The binder covers a surface of DNA-3-methyladenine glycosylase I, from a Chloroflexota bacterium, made up of a helix rich in aromatic residues, a neighboring loop with its flanking helices, and the start of the chain.

Target sequence: MDHHKQPKPPRELSGYLESMTRVVFSSGLNWRVVEAKWPSIREAFLDFQPERVARMSARDIDRLAGDSRVIRNVPKIEATVLNAKEVVAIGKTPDRFRAYLRSLGPASEATAALRKRFRYLGDHGSYYFLWAVGEKVPPWDERGSRPSKPAARARAKAKKPSAKPAGTSRRRPTR

Starting minibinder, 72 residues: MEELFEKIEGISNREEFERFIREDLAEYFSEREREFLRRFLESFLSEFGFDNASPEMMSFYFRRGLSLVRNQ

Folding the sequences together gives this model.
């Protein structure tokens, strides 16, 4: 395999989701295990066709979580389904998704936007994703090296900060 | 230079990484350049894990580090 050449852009929307999901599963997991299971992972996620993945139910996720052919990581399986929903929401063709990526501005802004919108993409994972799908990625800058909080915060669902429930703080309870 | 890419693709732990920075890069880069490369590569490896990054990812980030060092 030639590690020195940038991949060409995917011809299908499924290629974008598959590339993203490979980054998701590569974070914090041994690359040999991920690589060995990838053909089965691809099959289990319906060849990464985004509309099909986006429709997977909690029961489908539970079924995958018990499937020895894939990696038993429920948060990443859930993230893959949620990321598929985002891919579909952005655009249903590879050209529309590519246009979205290019609309995000310079790589530093693009990685920040990707990190906010997609589950389990960190600063470096987002940068690698852009490269892996054939986008131009300028030299890495110092802003991308900031220490990061754990990516598995599930905070996308908990974006409504629990620290903001003003209703309880107004209750100056006379106890 | 191809030898450096082959060596970094074989790194699988922090000790090998430190040796790569200290010894293998010394023939090509100044101490200041090596410290930049160390910092850049460590930020990536902290996100993915020293034992976890694939040869492709190691080559990718090394190539990017080299580009950044040249454009300093």
């Amino acid at each position: 395999m030639d590690h020195h050449k940038q991949p060409k852009p995917p011809r299908e929307l499924s290629g974008y989701l598959e590339s993203m999901t490979r980054v998701v599963f590569s974070s914090g997991l041994n690359w040999r295990v991920v690589e060995a299971k990838w053909p089965s992972i691809r099959e289990a996620f319906l060849d990464f066709q985004p509309e099909r993945v986006a429709r997977m139910s909690a029961r489908d996720i539970d079924r995958l979580a018990g499937d020895s052919r894939v990696i038993r990581n429920v948060p990443k399986i859930e993230a893959t389904v949620l990321n598929a929903k985002e891919v579909v929401a952005i655009g249903k063709t590879p050209d529309r998704f590519r246009a979205y990526l290019r609309s995000l501005g310079p790589a530093s802004e693009a990685t920040a936007a990707l990190r906010k919108r997609f589950r389990y993409l960190g600063d470096h994972g987002s940068y690698y994703f852009l490269w892996a799908v054939g986008e131009k990625v300028p030299p890495w800058d110092e802003r991308g090296s900031r220490p990061s909080k754990p990516a598995a915060r599930a905070r996308a669902k908990a974006k409504k900060p629990s620290a903001k429930p003003a209703g309880t703080s107004r209750r100056r309870p006379t106890r | 230079m191809e030898e450096l890419f082959e060596k970094i693709e074989g790194i699988s732990n922090r000790e090998e990484f430190e040796r790569f920075i200290r010894e293998d890069l010394a023939e090509y880069f100044s101490e200041r350049e090596r410290e930049f490369l160390r910092r850049f590569l460590e930020s990536f490896l902290s996100e993915f894990g020293f034992d976890n990054a694939s040869p492709e990812m190691m080559s990718f980030y090394f190539r990017r580090g080299l580009s950044l060092v040249r454009n300093q």

All structures and binding effects described here are computed, and none has been measured. Each design is made from and compared with the reference, the best design so far.

What does S43Y+F48Y do in the binder's third helix?

Predicted affinity decreases. Y43 reaches target W140, P147 and R153, but the binder shifts. Y48 keeps target S26 and S27 while losing F48's contacts with H124 and G125 and its backbone hydrogen bond to G28. The added hydroxyl may fit poorly there.

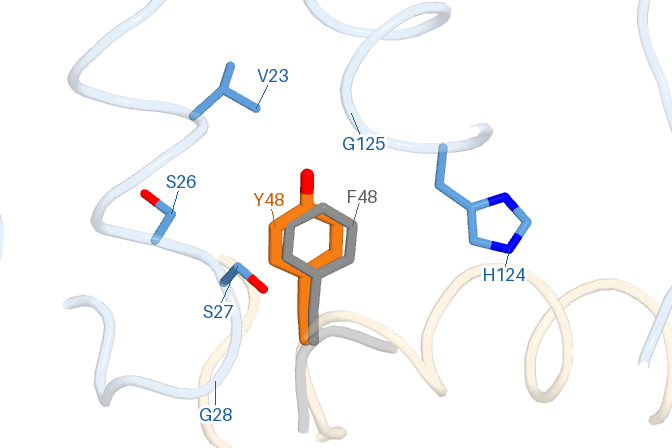
F48Y near target S26, S27 and H124, with the old side chain gray, the new one orange and target residues blue. Throughout, dashed lines are the polar contacts of just the one model drawn; a bond that most other predictions lack is treated as absent in the text.

How does F40Y+S54V+F60Y fare?

It ranks far worse, and the binder cannot be placed reliably. In the reference, binder F60 lies against target Y127, Y128 and W131, binder S54 meets W31, and F40 has no stable contact. The mutations' effects cannot be separated.

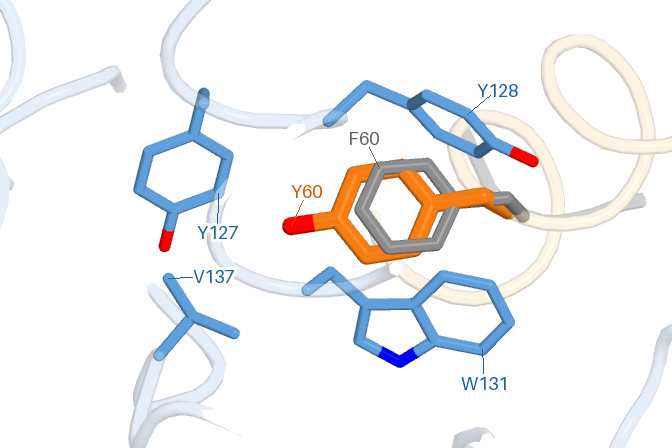
F60Y beside target Y127, Y128 and W131.

What if N52W+S54W puts two tryptophans in the binder's loop?

The calculation disfavors it. W54 spreads across target R22, S26, W31, V34 and E35, but the binder moves and its loop loses hydrogen bonds to target N30 and W31. Extra contact apparently does not compensate.

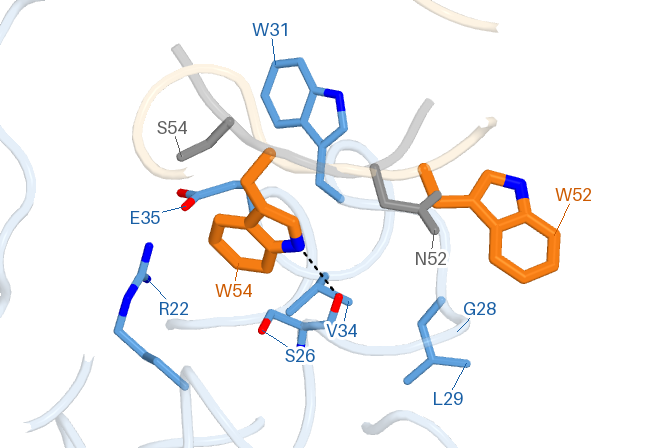
N52W+S54W among target R22, L29, W31 and V34.

What follows from E47D+M57I?

The design ranks worse, with no dependable binding position. Binder E47 hydrogen-bonds to the backbone of target H124 and G125, which the shorter aspartate may struggle to reach. Replacing binder M57, against target Y128, could also matter.

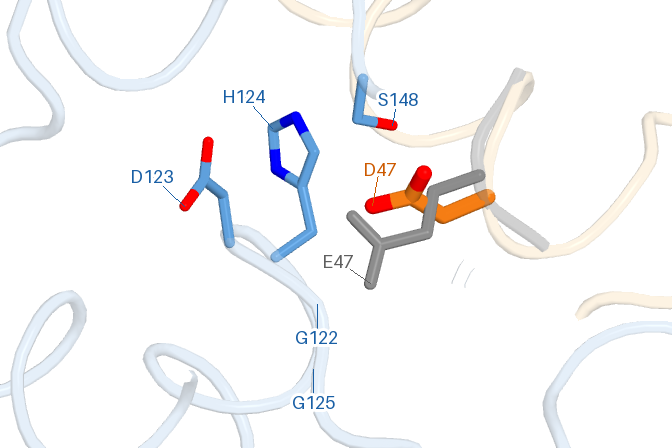
E47D overlaid on the earlier pose, near target G122, H124 and G125.

How does Y61F+R64M, in the fourth helix, compare?

Predicted affinity increases greatly, making this the reference. F61 gives up tyrosine's hydrogen bond to the target H124 backbone but touches Y127 as well as H124 and Y128. M64 replaces a charged group beside target Y127, and in the shifted pose binder E47 gains a hydrogen bond to H124. This aromatic patch seems to prefer nonpolar partners, though neither mutation is tested alone.

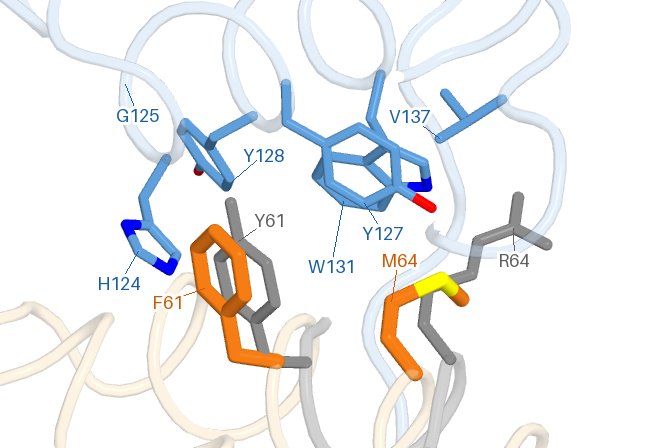
Y61F+R64M facing target H124, Y127 and Y128.

What happens with F44P+R63N?

It is predicted to diminish binding. P44 still touches target H124 but loses a backbone hydrogen bond, and N63 lacks arginine's bond to target H3. Binder F61 also leaves target Y127 and Y128. Proline may distort the third helix.

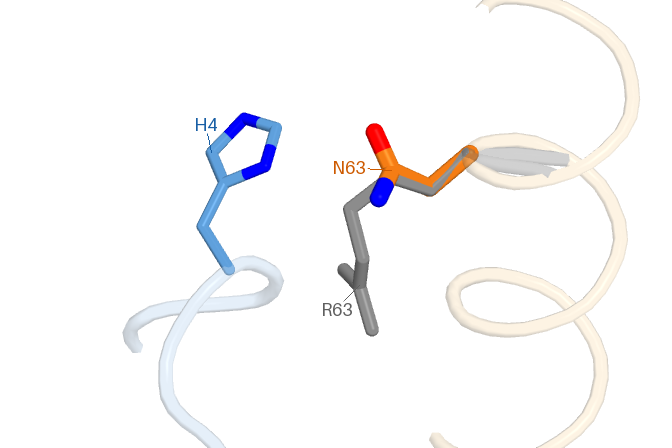
R63N near target H4.

Where does F48V+F60P rank?

Far worse, without a reliable pose. Binder F48 nestles among target V23, S26, S27, H124 and G125, while F60 covers the aromatic patch. Shrinking both probably removes much buried surface, and proline may also disrupt the fourth helix.

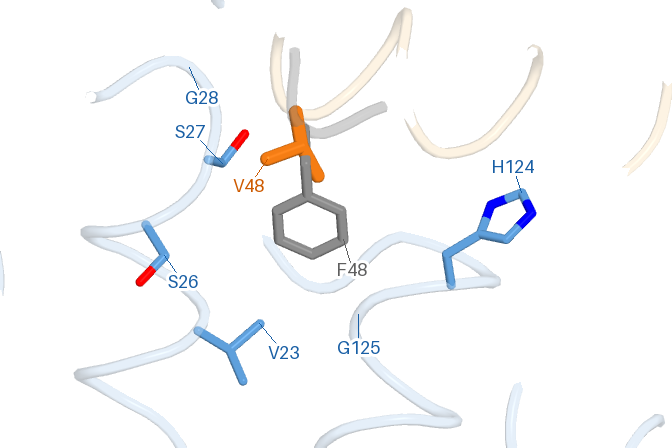
F48V among target V23, S26, S27 and H124.

What is the effect of N52H+R63E?

It is strongly disfavored by the calculation. H52 stays against the target loop but loses the hydrogen bonds to N30 and W31. E63 only grazes target H3 and H4, and binder F61 slips off Y127. Either mutation could be responsible.

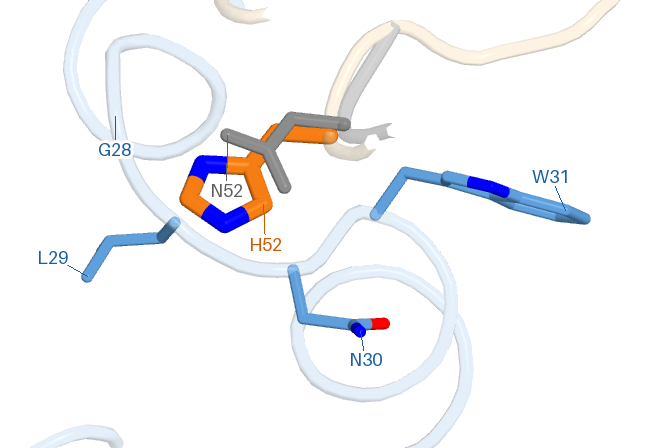
N52H beside target L29, N30 and W31.

And N52L+F60V?

Predicted affinity decreases. L52 keeps the backbone bond to target W31 but cannot make asparagine's side-chain bond to N30. The smaller V60 no longer reaches target Y127, and binder F48 loses target V23 and G28, suggesting a looser fit in both regions.

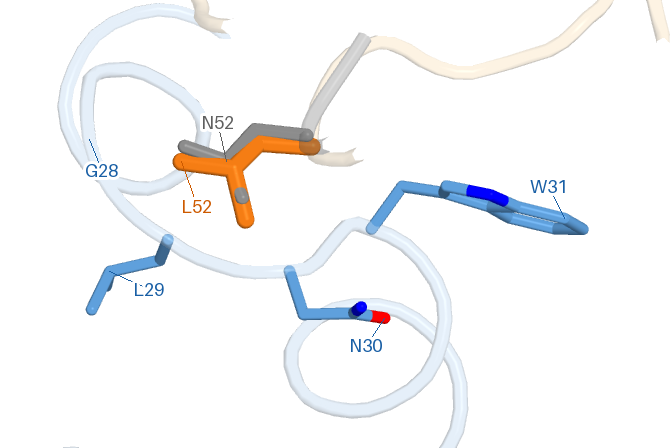
N52L alongside target G28, L29, N30 and W31.

What comes of D51T+R63H?

It ranks worse. T51 retains its backbone hydrogen bond to target N30 but loses the side-chain one, and H63 bonds to target D2 instead of H3 as the binder shifts. These may be poor exchanges.

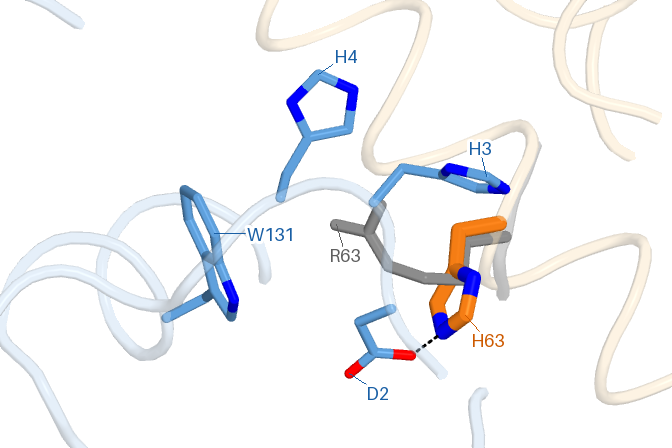
R63H near target D2, H3 and H4.

How does the calculation treat E6Y+M57F?

It strongly disfavors the pair. Binder position 6 has little contact before or after. F57 keeps target Y128 and adds S26, but binder D51 loses its backbone bond to N30, E56 leaves W131, and F61 leaves Y127. The rigid ring may push the binder out of position.

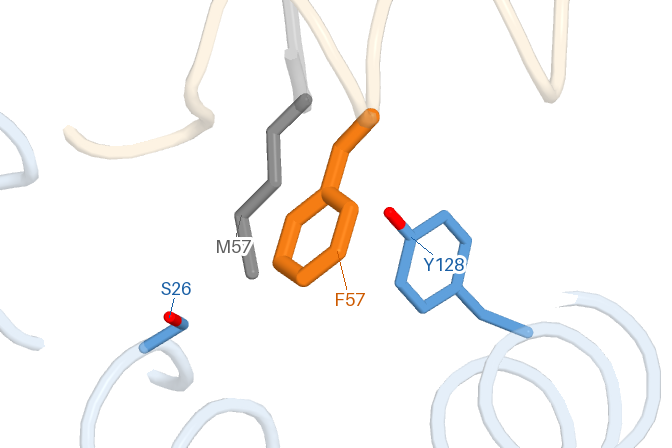
M57F with target S26 and Y128.

What about S43K+D51E+N52G?

It is predicted to boost binding and becomes the reference. G52 forms a backbone hydrogen bond with target L29, while E51 takes over the backbone bond to W31. Glycine's flexibility may allow this rearrangement, although the mutations are not tested separately. K43 loses serine's hydrogen bond to target H124, which thus appears dispensable.

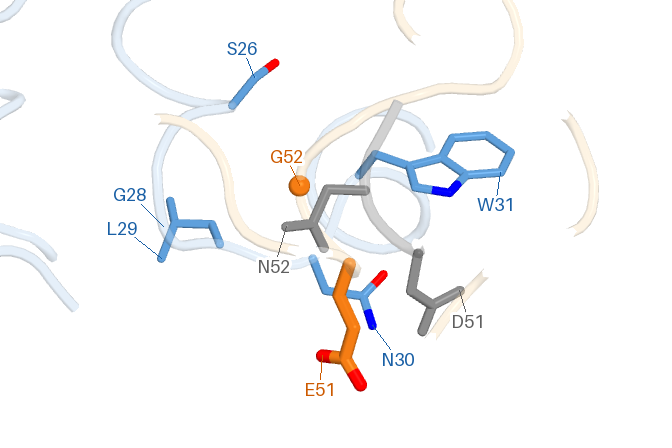
D51E+N52G beside target L29, N30 and W31.

What does M64I+S67N change?

The calculation favors it, and both mutations are carried forward. I64 keeps target Y127 and adds W140, whereas N67 makes no lasting contact where serine brushed target P139 and W140. Broader nonpolar contact by isoleucine is a plausible, unproven explanation.

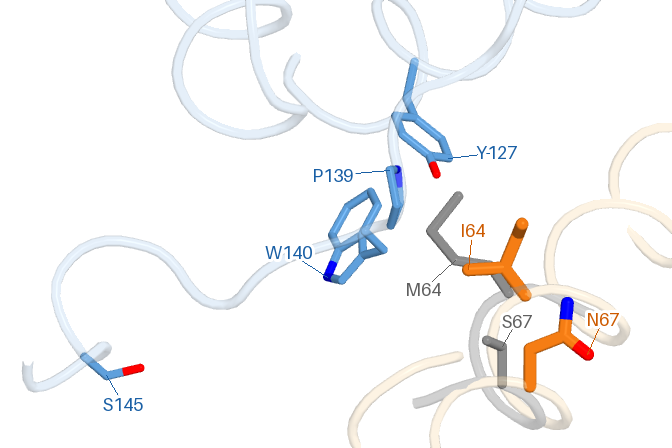
M64I+S67N near target Y127, P139 and W140.

How does F5V+E9V+F60D turn out?

Predicted affinity decreases sharply. The valines lose the first helix's contacts with target H3 and H4. D60 hydrogen-bonds to target Y128 but leaves Y127, and binder E56 loses its own bond to Y128. Placing a charge among aromatic rings is probably costly.

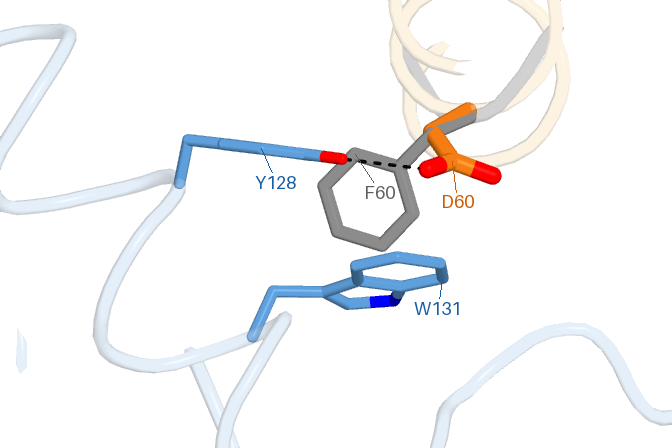
F60D beside target Y128 and W131.

What results from E47S+F48S+E56H?

It ranks far worse. S47 loses glutamate's hydrogen bonds to the target backbone from G122 to G125, and S48 merely skims G28. H56 meets target H3 instead of H4, Y128 and W131. The serines seem too short to replace either side chain.

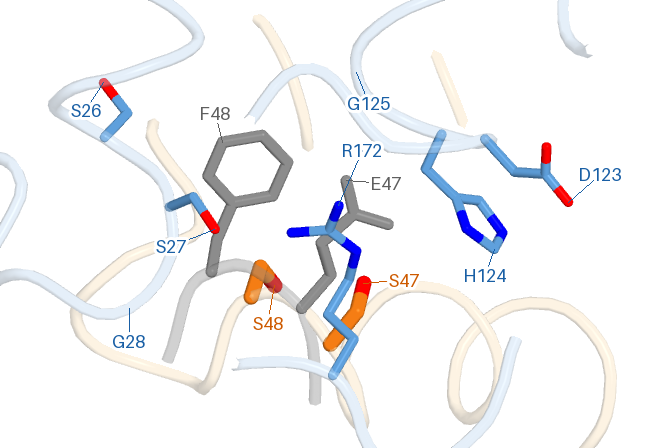
E47S+F48S near target S26, G28, H124 and G125.

The best design overall is the reference produced by M64I+S67N. It differs from the start by S43K+D51E+N52G+Y61F+R64I+S67N, ranks far better, and has a confidently predicted interface.

Its sequence: MEELFEKIEGISNREEFERFIREDLAEYFSEREREFLRRFLEKFLSEFGFEGASPEMMSFFFRIGLNLVRNQ

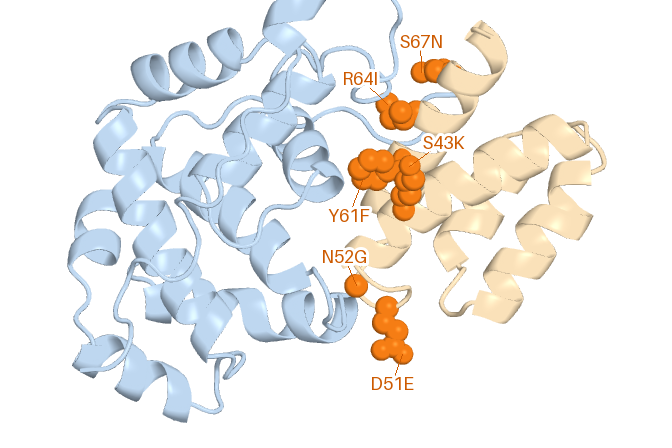
The final complex, with the target pale blue, the binder pale orange and side chains that differ from the start as orange spheres.

What, then, does this target want from a binder?

Because mutations come in groups, preferences at single positions are inferences. In the binder's third helix, the predictions favor glutamate at 47, long enough to reach the target backbone around H124, and phenylalanine at 48, between target S26 and H124. In the loop, they favor E51 with G52, pairing backbones with target W31 and L29.

In the fourth helix, they favor a nonpolar face of M57, F60, F61 and I64 over target Y127, Y128, W131 and W140, with binder E56 hydrogen-bonding to Y128. They disfavor designs with shorter side chains at 47, replacements for F48 or F60, bulkier residues at 52, a ring at 57, or proline in the interface helices.